# A nanobody against a Bacillaceae oligoribonuclease

A phenylalanine stood out on the target, an oligoribonuclease from Bacillaceae: it sat in a helix just before a short run of basic residues at the end of the chain.

Target sequence: MSQRDSKDHVNKKEAAKKEPTYNKSELVTNANAAFNVSPEVVVGALNSFEKEIFTVDEVKSAINKFMKRKV

Starting nanobody: QVQLVESGGGLVQAGGSLRLSCAASGSISSDNLMGWYRQAPGKERELVAAITSSGRPFYADSVKGRFTISRDNAKNTVYLQMNSLKPEDTAVYYCNFNNITKYGGTYSVSTYWGKGTPVTVSS

Predicted complex (target, then binder):
């Protein structure tokens, strides 16, 4: 492993630092406080995914997409 | 446990209308989300419309202005009125029900799907 690879990996490690993840129950429970939406909106936003664990950024993006469907 | 009974699909000519119904029974929470998804052959299942227990609707862009979702909370039944149908609307339509149950300080979500009802729109 070269010294440049180590610096690139350190920079990538810092840039690729994983955000915390949360299960659907936690996200729905905190829908109002964390995202300023109702529990039903979080459920609708996440309903198309086959997974149960999400980062906050994934949830925000999913909510934005779902809310654009609002009449 | 929640059971879903779908009805109303079939064959219709382009420009025509259909009305889908889905009745939910069993352990129904006051907080729930009902809706319709569809899947055409070789495509991923996609949201068509959803409606909250308070009656707040959401629509896919492809159906806005043509489809109307509504619900009757006394019957726990969701309806999809599909007007101005196009061949692109041809798919199997699935009822979706999401029970949102609170106990203690947390919510638990249980999701149910209907068996699907075929809709074919001929040109």
């Amino acid at each position: 492993m070269s010294q440049r690879d180590s610096k690139d990996h350190v920079n990538k490690k810092e840039a690729a630092k994983k955000e915390p993840t949360y299960n659907k129950s936690e996200l729905v429970t905190n829908a109002n406080a964390a995202f300023n939406v109702s529990p039903e909106v979080v459920v609708g936003a996440l309903n198309s995914f086959e997974k149960e664990i999400f980062t906050v950024d994934e949830v925000k993006s999913a909510i934005n997409k779902f809310m654009k469907r609002k009449v | 446990q929640v059971q879903l009974v779908e009805s109303g699909g079939g064959l219709v000519q382009a420009g025509g209308s259909l009305r889908l119904s889905c009745a939910a029974s069993g352990s129904i929470s006051s907080d729930n989300l009902m809706g319709w998804y569809r899947q055409a052959p070789g495509k991923e299942r996609e949201l068509v419309a959803a409606i909250t227990s308070s009656g707040r609707p959401f629509y896919a862009d492809s159906v806005k202005g043509r489809f109307t979702i509504s619900r009757d909370n006394a019957k726990n039944t969701v309806y999809l009125q599909m007007n101005s149908l196009k061949p692109e609307d041809t798919a199997v339509y699935y009822c979706n029900f999401n029970n949102i149950t609170k106990y203690g300080g947390t919510y638990s979500v249980s999701t149910y799907w209907g068996k699907g009802t075929p809709v074919t729109v001929s040109s």

The site joined this residue, Phe66, and the tail ending at Val71 to a helical surface bearing Val28, Pro39, Glu40, Val43 and Asn47. Numbering is sequential along each chain and follows no antibody scheme.

Every structure and outcome here came from computation, and none was measured. Each mutant carried the nanobody changes in its heading and was compared with the reference, the best design up to that point.

## Leucine in place of Ile100

Ile100, in the CDR3 loop, lay against target Glu40 and Val43. The mutant ranked higher and became the reference. Leucine kept both contacts and also reached target Pro39, probably because branching farther from the backbone suited this surface.

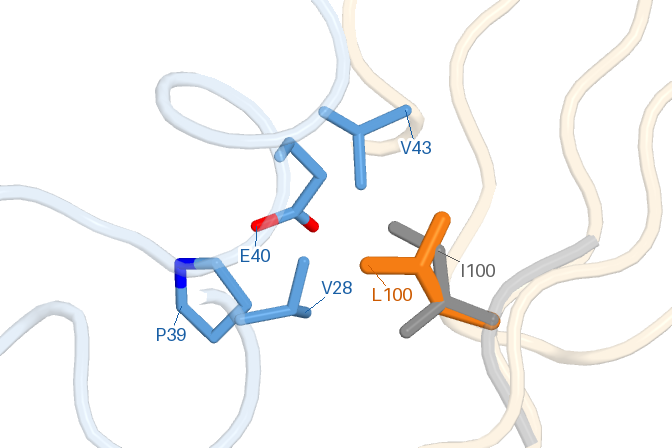
Leucine (orange) in place of Ile100 (gray), with target Pro39, Glu40 and Val43 (blue). Dashes in these pictures mark polar contacts in a single prediction; the description keeps to bonds found in a majority of the models.

## Methionine in place of Asn98, aspartate in place of Tyr107

In CDR3, Asn98 touched target Val43. Tyr107 covered target Val28, Thr29 and Pro39, its backbone hydrogen-bonding to Ser25 and Thr29. This pair ranked far lower. No reliable complex emerged, though a carboxylate would plausibly suit that largely nonpolar patch poorly.

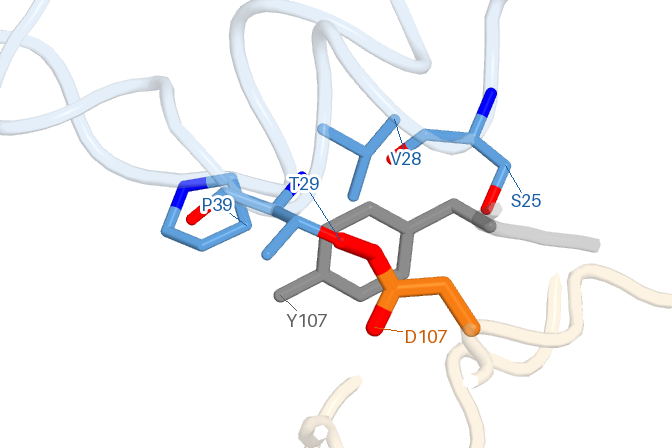
Aspartate in place of Tyr107, with target Val28, Thr29 and Pro39.

## Asparagine in place of Pro57

Pro57, in CDR2, rested on target Val71. The ranking was essentially unchanged, and the reference stayed. Asparagine only grazed target Lys70 and Val71, while binder Phe58 gained target Met67, perhaps in compensation.

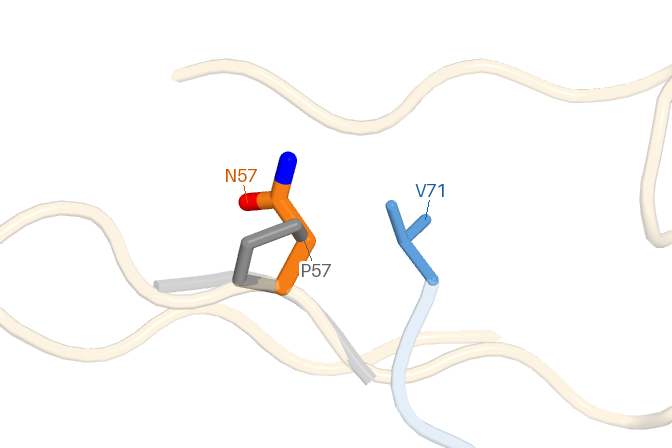
Asparagine in place of Pro57, with target Val71.

## Arginine in place of Thr52, methionine of Ser53, isoleucine of Asn98, valine of Thr111

Thr52 and Ser53 in CDR2 brushed target Glu40; in CDR3, Asn98 met target Val43 and Thr111 skimmed target Asn47. The combination ranked far lower. Without a dependable model of the complex, no single change could be blamed.

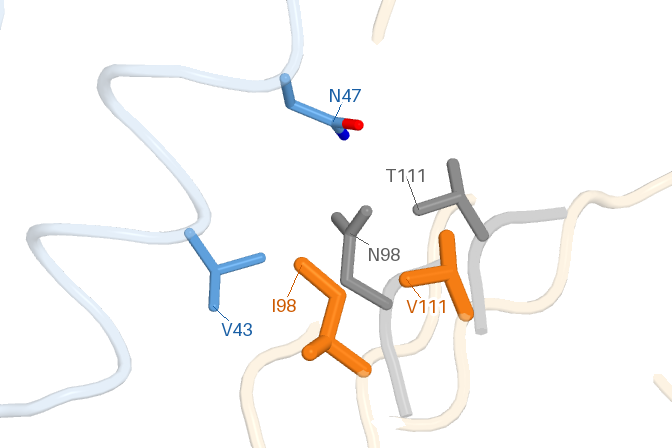
Isoleucine and valine in place of Asn98 and Thr111, with target Val43 and Asn47.

## Threonine in place of Asn98, methionine in place of Tyr107

Asn98 adjoined target Val43, and Tyr107 spanned target Val28, Thr29 and Pro39. A much lower ranking followed. Threonine kept Val43 and hydrogen-bonded to target Asn47, which lost its bond to binder Tyr37. Methionine kept the backbone bonds but missed Pro39. Either loss may have mattered.

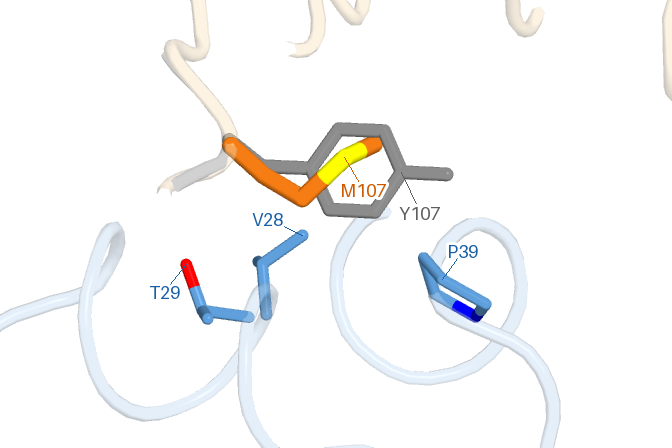
Methionine in place of Tyr107, with target Val28, Thr29 and Pro39.

## Glycine in place of Asn32, tyrosine of Ser53, asparagine of Pro57, methionine of Asn98

Asn32, in CDR1, and Ser53 lightly touched target Glu40; Pro57 and Asn98 met target Val71 and Val43, respectively. This mutant ranked lower. Glycine still grazed Glu40, asparagine made a backbone bond with Val71, and methionine added target Asn47. Tyrosine found no steady partner and binder Ala50 left target Phe66, which possibly offset those gains.

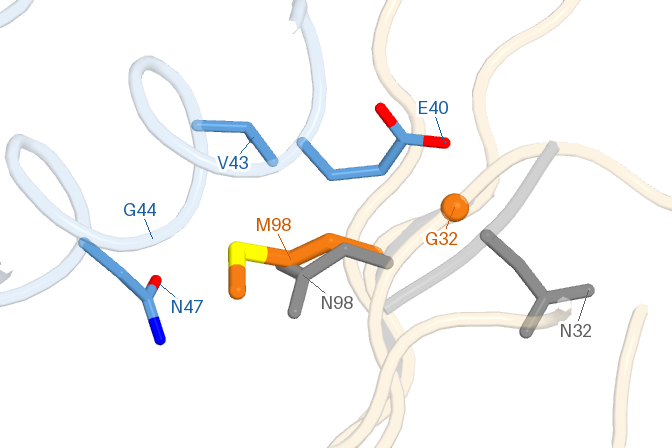
Methionine and glycine in place of Asn98 and Asn32, with target Glu40, Val43 and Asn47.

## Tyrosine in place of Thr52, phenylalanine in place of Asn98

Thr52 scarcely reached target Glu40, while Asn98 leaned on target Val43. Together the changes ranked far lower, and the nanobody could not be placed with confidence. The rings may have needed more room than the interface offered.

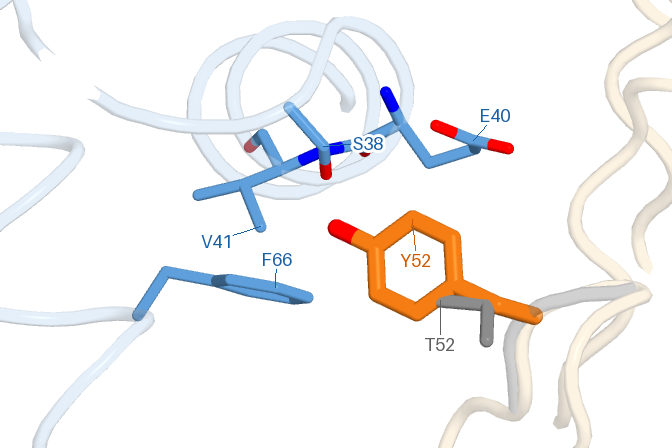
Tyrosine in place of Thr52, overlaid on the reference pose, with target Glu40, Val41 and Phe66.

## Tyrosine in place of Thr52 and Phe58, leucine of Gly105, proline of Thr106

Phe58, in CDR2, nestled against target Phe66, Arg69 and Lys70. The other contacts were faint: Thr52 with target Glu40, and CDR3's Gly105 and Thr106 around target Thr29. The mutant ranked far below the reference. Its binding geometry was uncertain, leaving the cause unresolved.

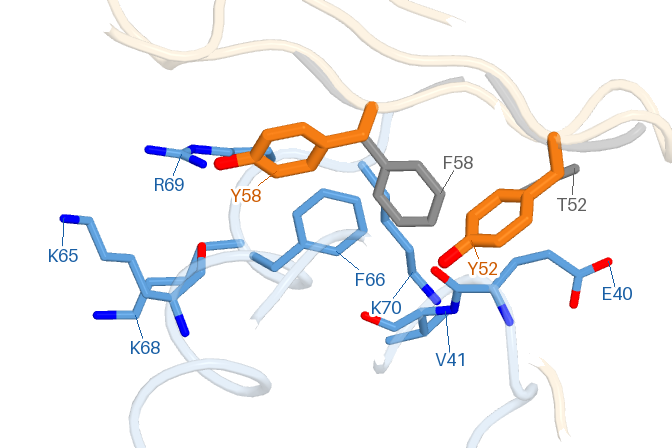
Tyrosines in place of Phe58 and Thr52, overlaid on the reference pose, with target Glu40, Phe66 and Arg69.

## Leucine in place of Phe58, isoleucine in place of Leu100

Phe58 engaged target Phe66, Arg69 and Lys70, and Leu100 covered target Pro39, Glu40 and Val43. The result ranked far lower, with no trustworthy pose. Restoring isoleucine undid an earlier gain, and losing the ring probably added to the cost.

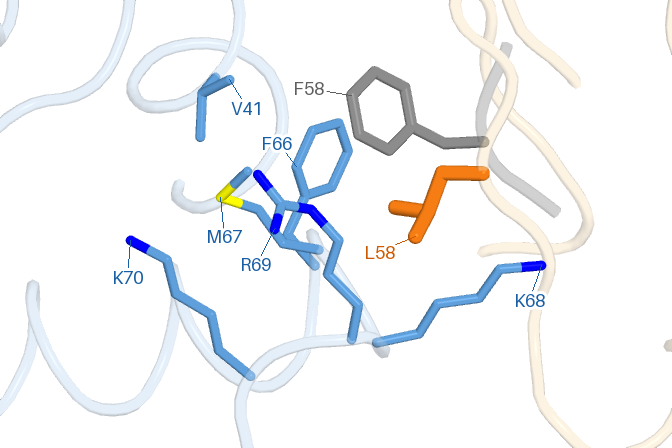
Leucine in place of Phe58, with target Phe66, Arg69 and Lys70.

## Phenylalanine in place of Leu33, methionine in place of Tyr107

Leu33, in CDR1, touched target Val43, and Tyr107 lay across target Val28, Thr29 and Pro39. These changes ranked much lower. Methionine preserved tyrosine's contacts and phenylalanine added target Glu40 and Gly44, but binder Leu47 and Phe58 lost target Arg69. Extra bulk at position 33 may have shifted the nanobody.

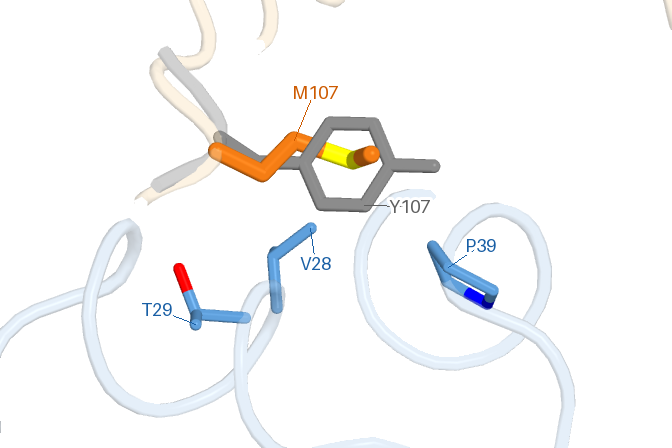
Methionine in place of Tyr107, beside target Val28, Thr29 and Pro39.

## Leucine in place of Phe58

The Phe58 ring contacted target Phe66, Arg69 and Lys70. On its own, this change ranked far lower. Leucine retained only Phe66, and neighbouring binder residues lost contacts too. A broad, flat ring apparently bridged the target's phenylalanine and long basic side chains as leucine could not.

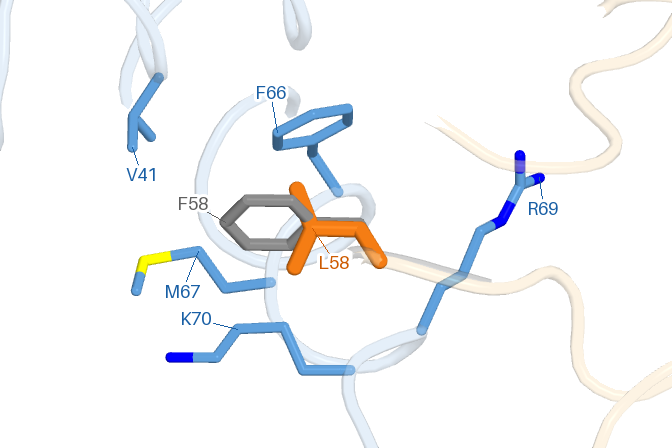
Leucine in place of Phe58, beside target Phe66, Met67, Arg69 and Lys70.

## Leucine in place of Asp31, alanine in place of Tyr59

Asp31, in CDR1, held its negative charge near target Glu40. Tyr59, in CDR2, touched target Val71 and shared a backbone hydrogen bond with target Arg69. The mutant ranked higher, and both changes were carried forward. Leucine lay against Glu40, alanine kept the backbone bond, and binder Pro57 gained one with Val71. Relief of charge repulsion was a plausible reason, although neither change was tested alone.

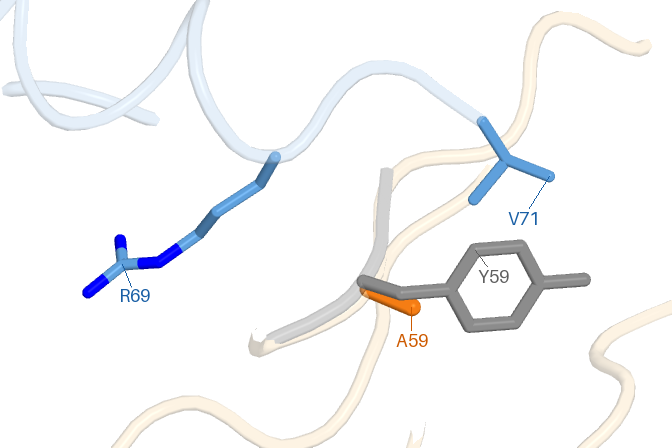
Alanine in place of Tyr59, with target Arg69 and Val71.

## Tyrosine in place of Leu100, isoleucine in place of Val109

Leu100 met target Pro39, Glu40 and Val43, while Val109, also in CDR3, bridged target Val28 and Val43. The pair ranked far lower. Tyrosine lost Pro39, and isoleucine traded Val43 for target Ser25. Poorer fit seemingly outweighed a new salt bridge between binder Arg56 and target Glu40.

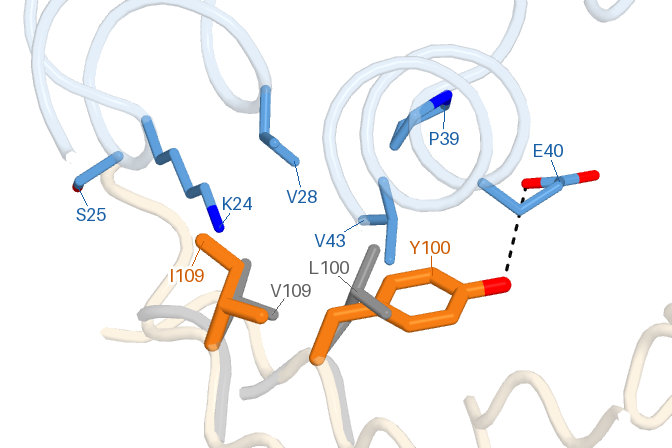
Tyrosine and isoleucine in place of Leu100 and Val109, with target Val28, Pro39 and Val43.

## Lysine in place of Tyr107, phenylalanine in place of Thr111

Tyr107 rested on target Val28 and Pro39, and Thr111 just reached target Asn47. This mutant fell far lower in the ranking. Lysine kept tyrosine's contacts, phenylalanine had no lasting partner, and binder Leu100 lost target Glu40. These modest differences did not explain so large a drop.

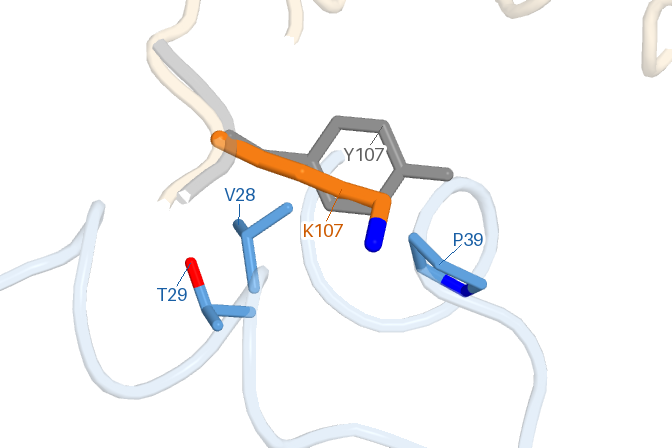
Lysine in place of Tyr107, with target Val28, Thr29 and Pro39.

## Glycine in place of Leu31, serine of Arg56 and Thr101, threonine of Pro57

Leu31 touched target Glu40, Arg56 sat near the likewise positive target Lys70, and Pro57 held target Val71. Thr101, in CDR3, had no stable contact. Ranking higher, this mutant became the reference. Threonine kept proline's backbone bond and added a side-chain bond to the Val71 backbone. Neither new serine steadily touched the target, and glycine only brushed Glu40, which now bonded to the backbone of binder Ser53. Less repulsion and better hydrogen bonding may have shared the credit.

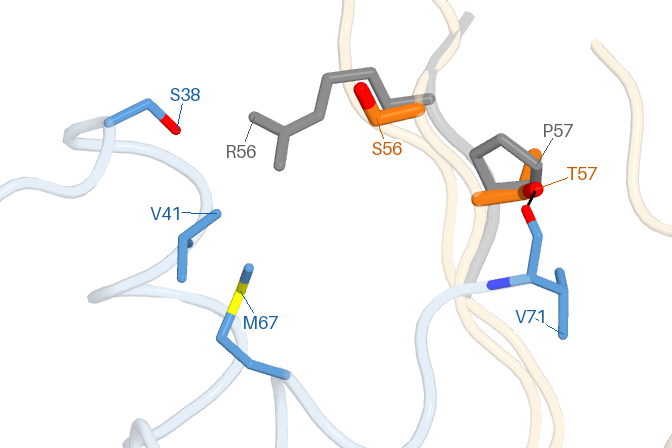
Threonine and serine in place of Pro57 and Arg56, with target Met67 and Val71.

## Serine in place of Phe58

Phe58 now contacted target Phe66, Met67, Arg69 and Lys70. Serine ranked lower. It touched Phe66 and hydrogen-bonded to its backbone, but the other contacts vanished, as did binder Thr57's bonds to target Val71. The ring probably helped hold the target's tail in position.

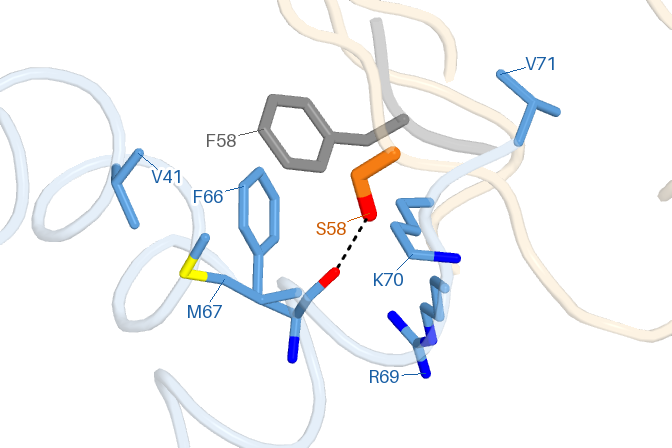
Serine in place of Phe58, with target Phe66, Met67, Arg69 and Lys70.

## Asparagine in place of Ser53 and Tyr107

Ser53 hydrogen-bonded to target Glu40 through backbone and side chain, and Tyr107 covered target Val28, Thr29 and Pro39. The mutant ranked lower. Asn53 lost hold of Glu40 and Asn107 missed Pro39, either of which could have accounted for the decline.

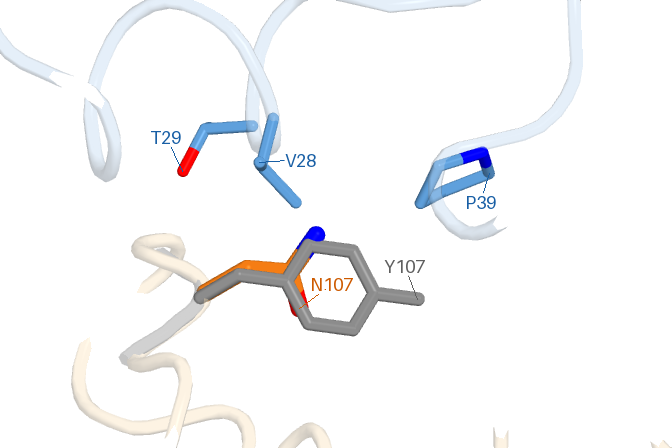
Asparagine in place of Tyr107, with target Val28, Thr29 and Pro39.

## What the target wants from a binder

The best design combined Gly31, Ser56, Thr57, Ala59, Leu100 and Ser101. It ranked far higher than the starting nanobody, and its interface was predicted with confidence.

Final sequence: QVQLVESGGGLVQAGGSLRLSCAASGSISSGNLMGWYRQAPGKERELVAAITSSGSTFAADSVKGRFTISRDNAKNTVYLQMNSLKPEDTAVYYCNFNNLSKYGGTYSVSTYWGKGTPVTVSS

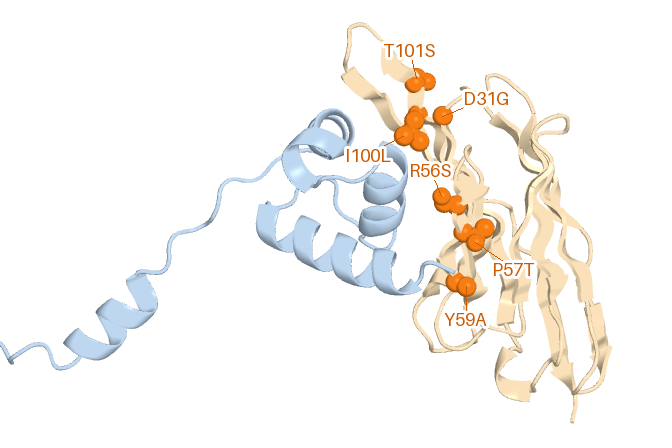
The final complex, with the target pale blue, the nanobody pale orange and changed side chains as orange spheres.

The predictions favored phenylalanine at binder position 58, against target Phe66 and the basic tail, and leucine at 100, over target Pro39, Glu40 and Val43. Single changes supported both preferences.

Evidence from combined changes was less direct. It favored tyrosine at 107 over target Val28 and Pro39, with binder Leu33, Asn98 and Val109 around target Val43. Small hydroxyl side chains at 53 and 57 supplied hydrogen bonds to target Glu40 and Val71, while alanine sufficed at 59, where the backbone made the bond.

The predictions argued against giving up the rings at 58 and 107 and, more tentatively, against added bulk at 33, 52, 53, 98 or 100 and like charges facing target Glu40 or Lys70.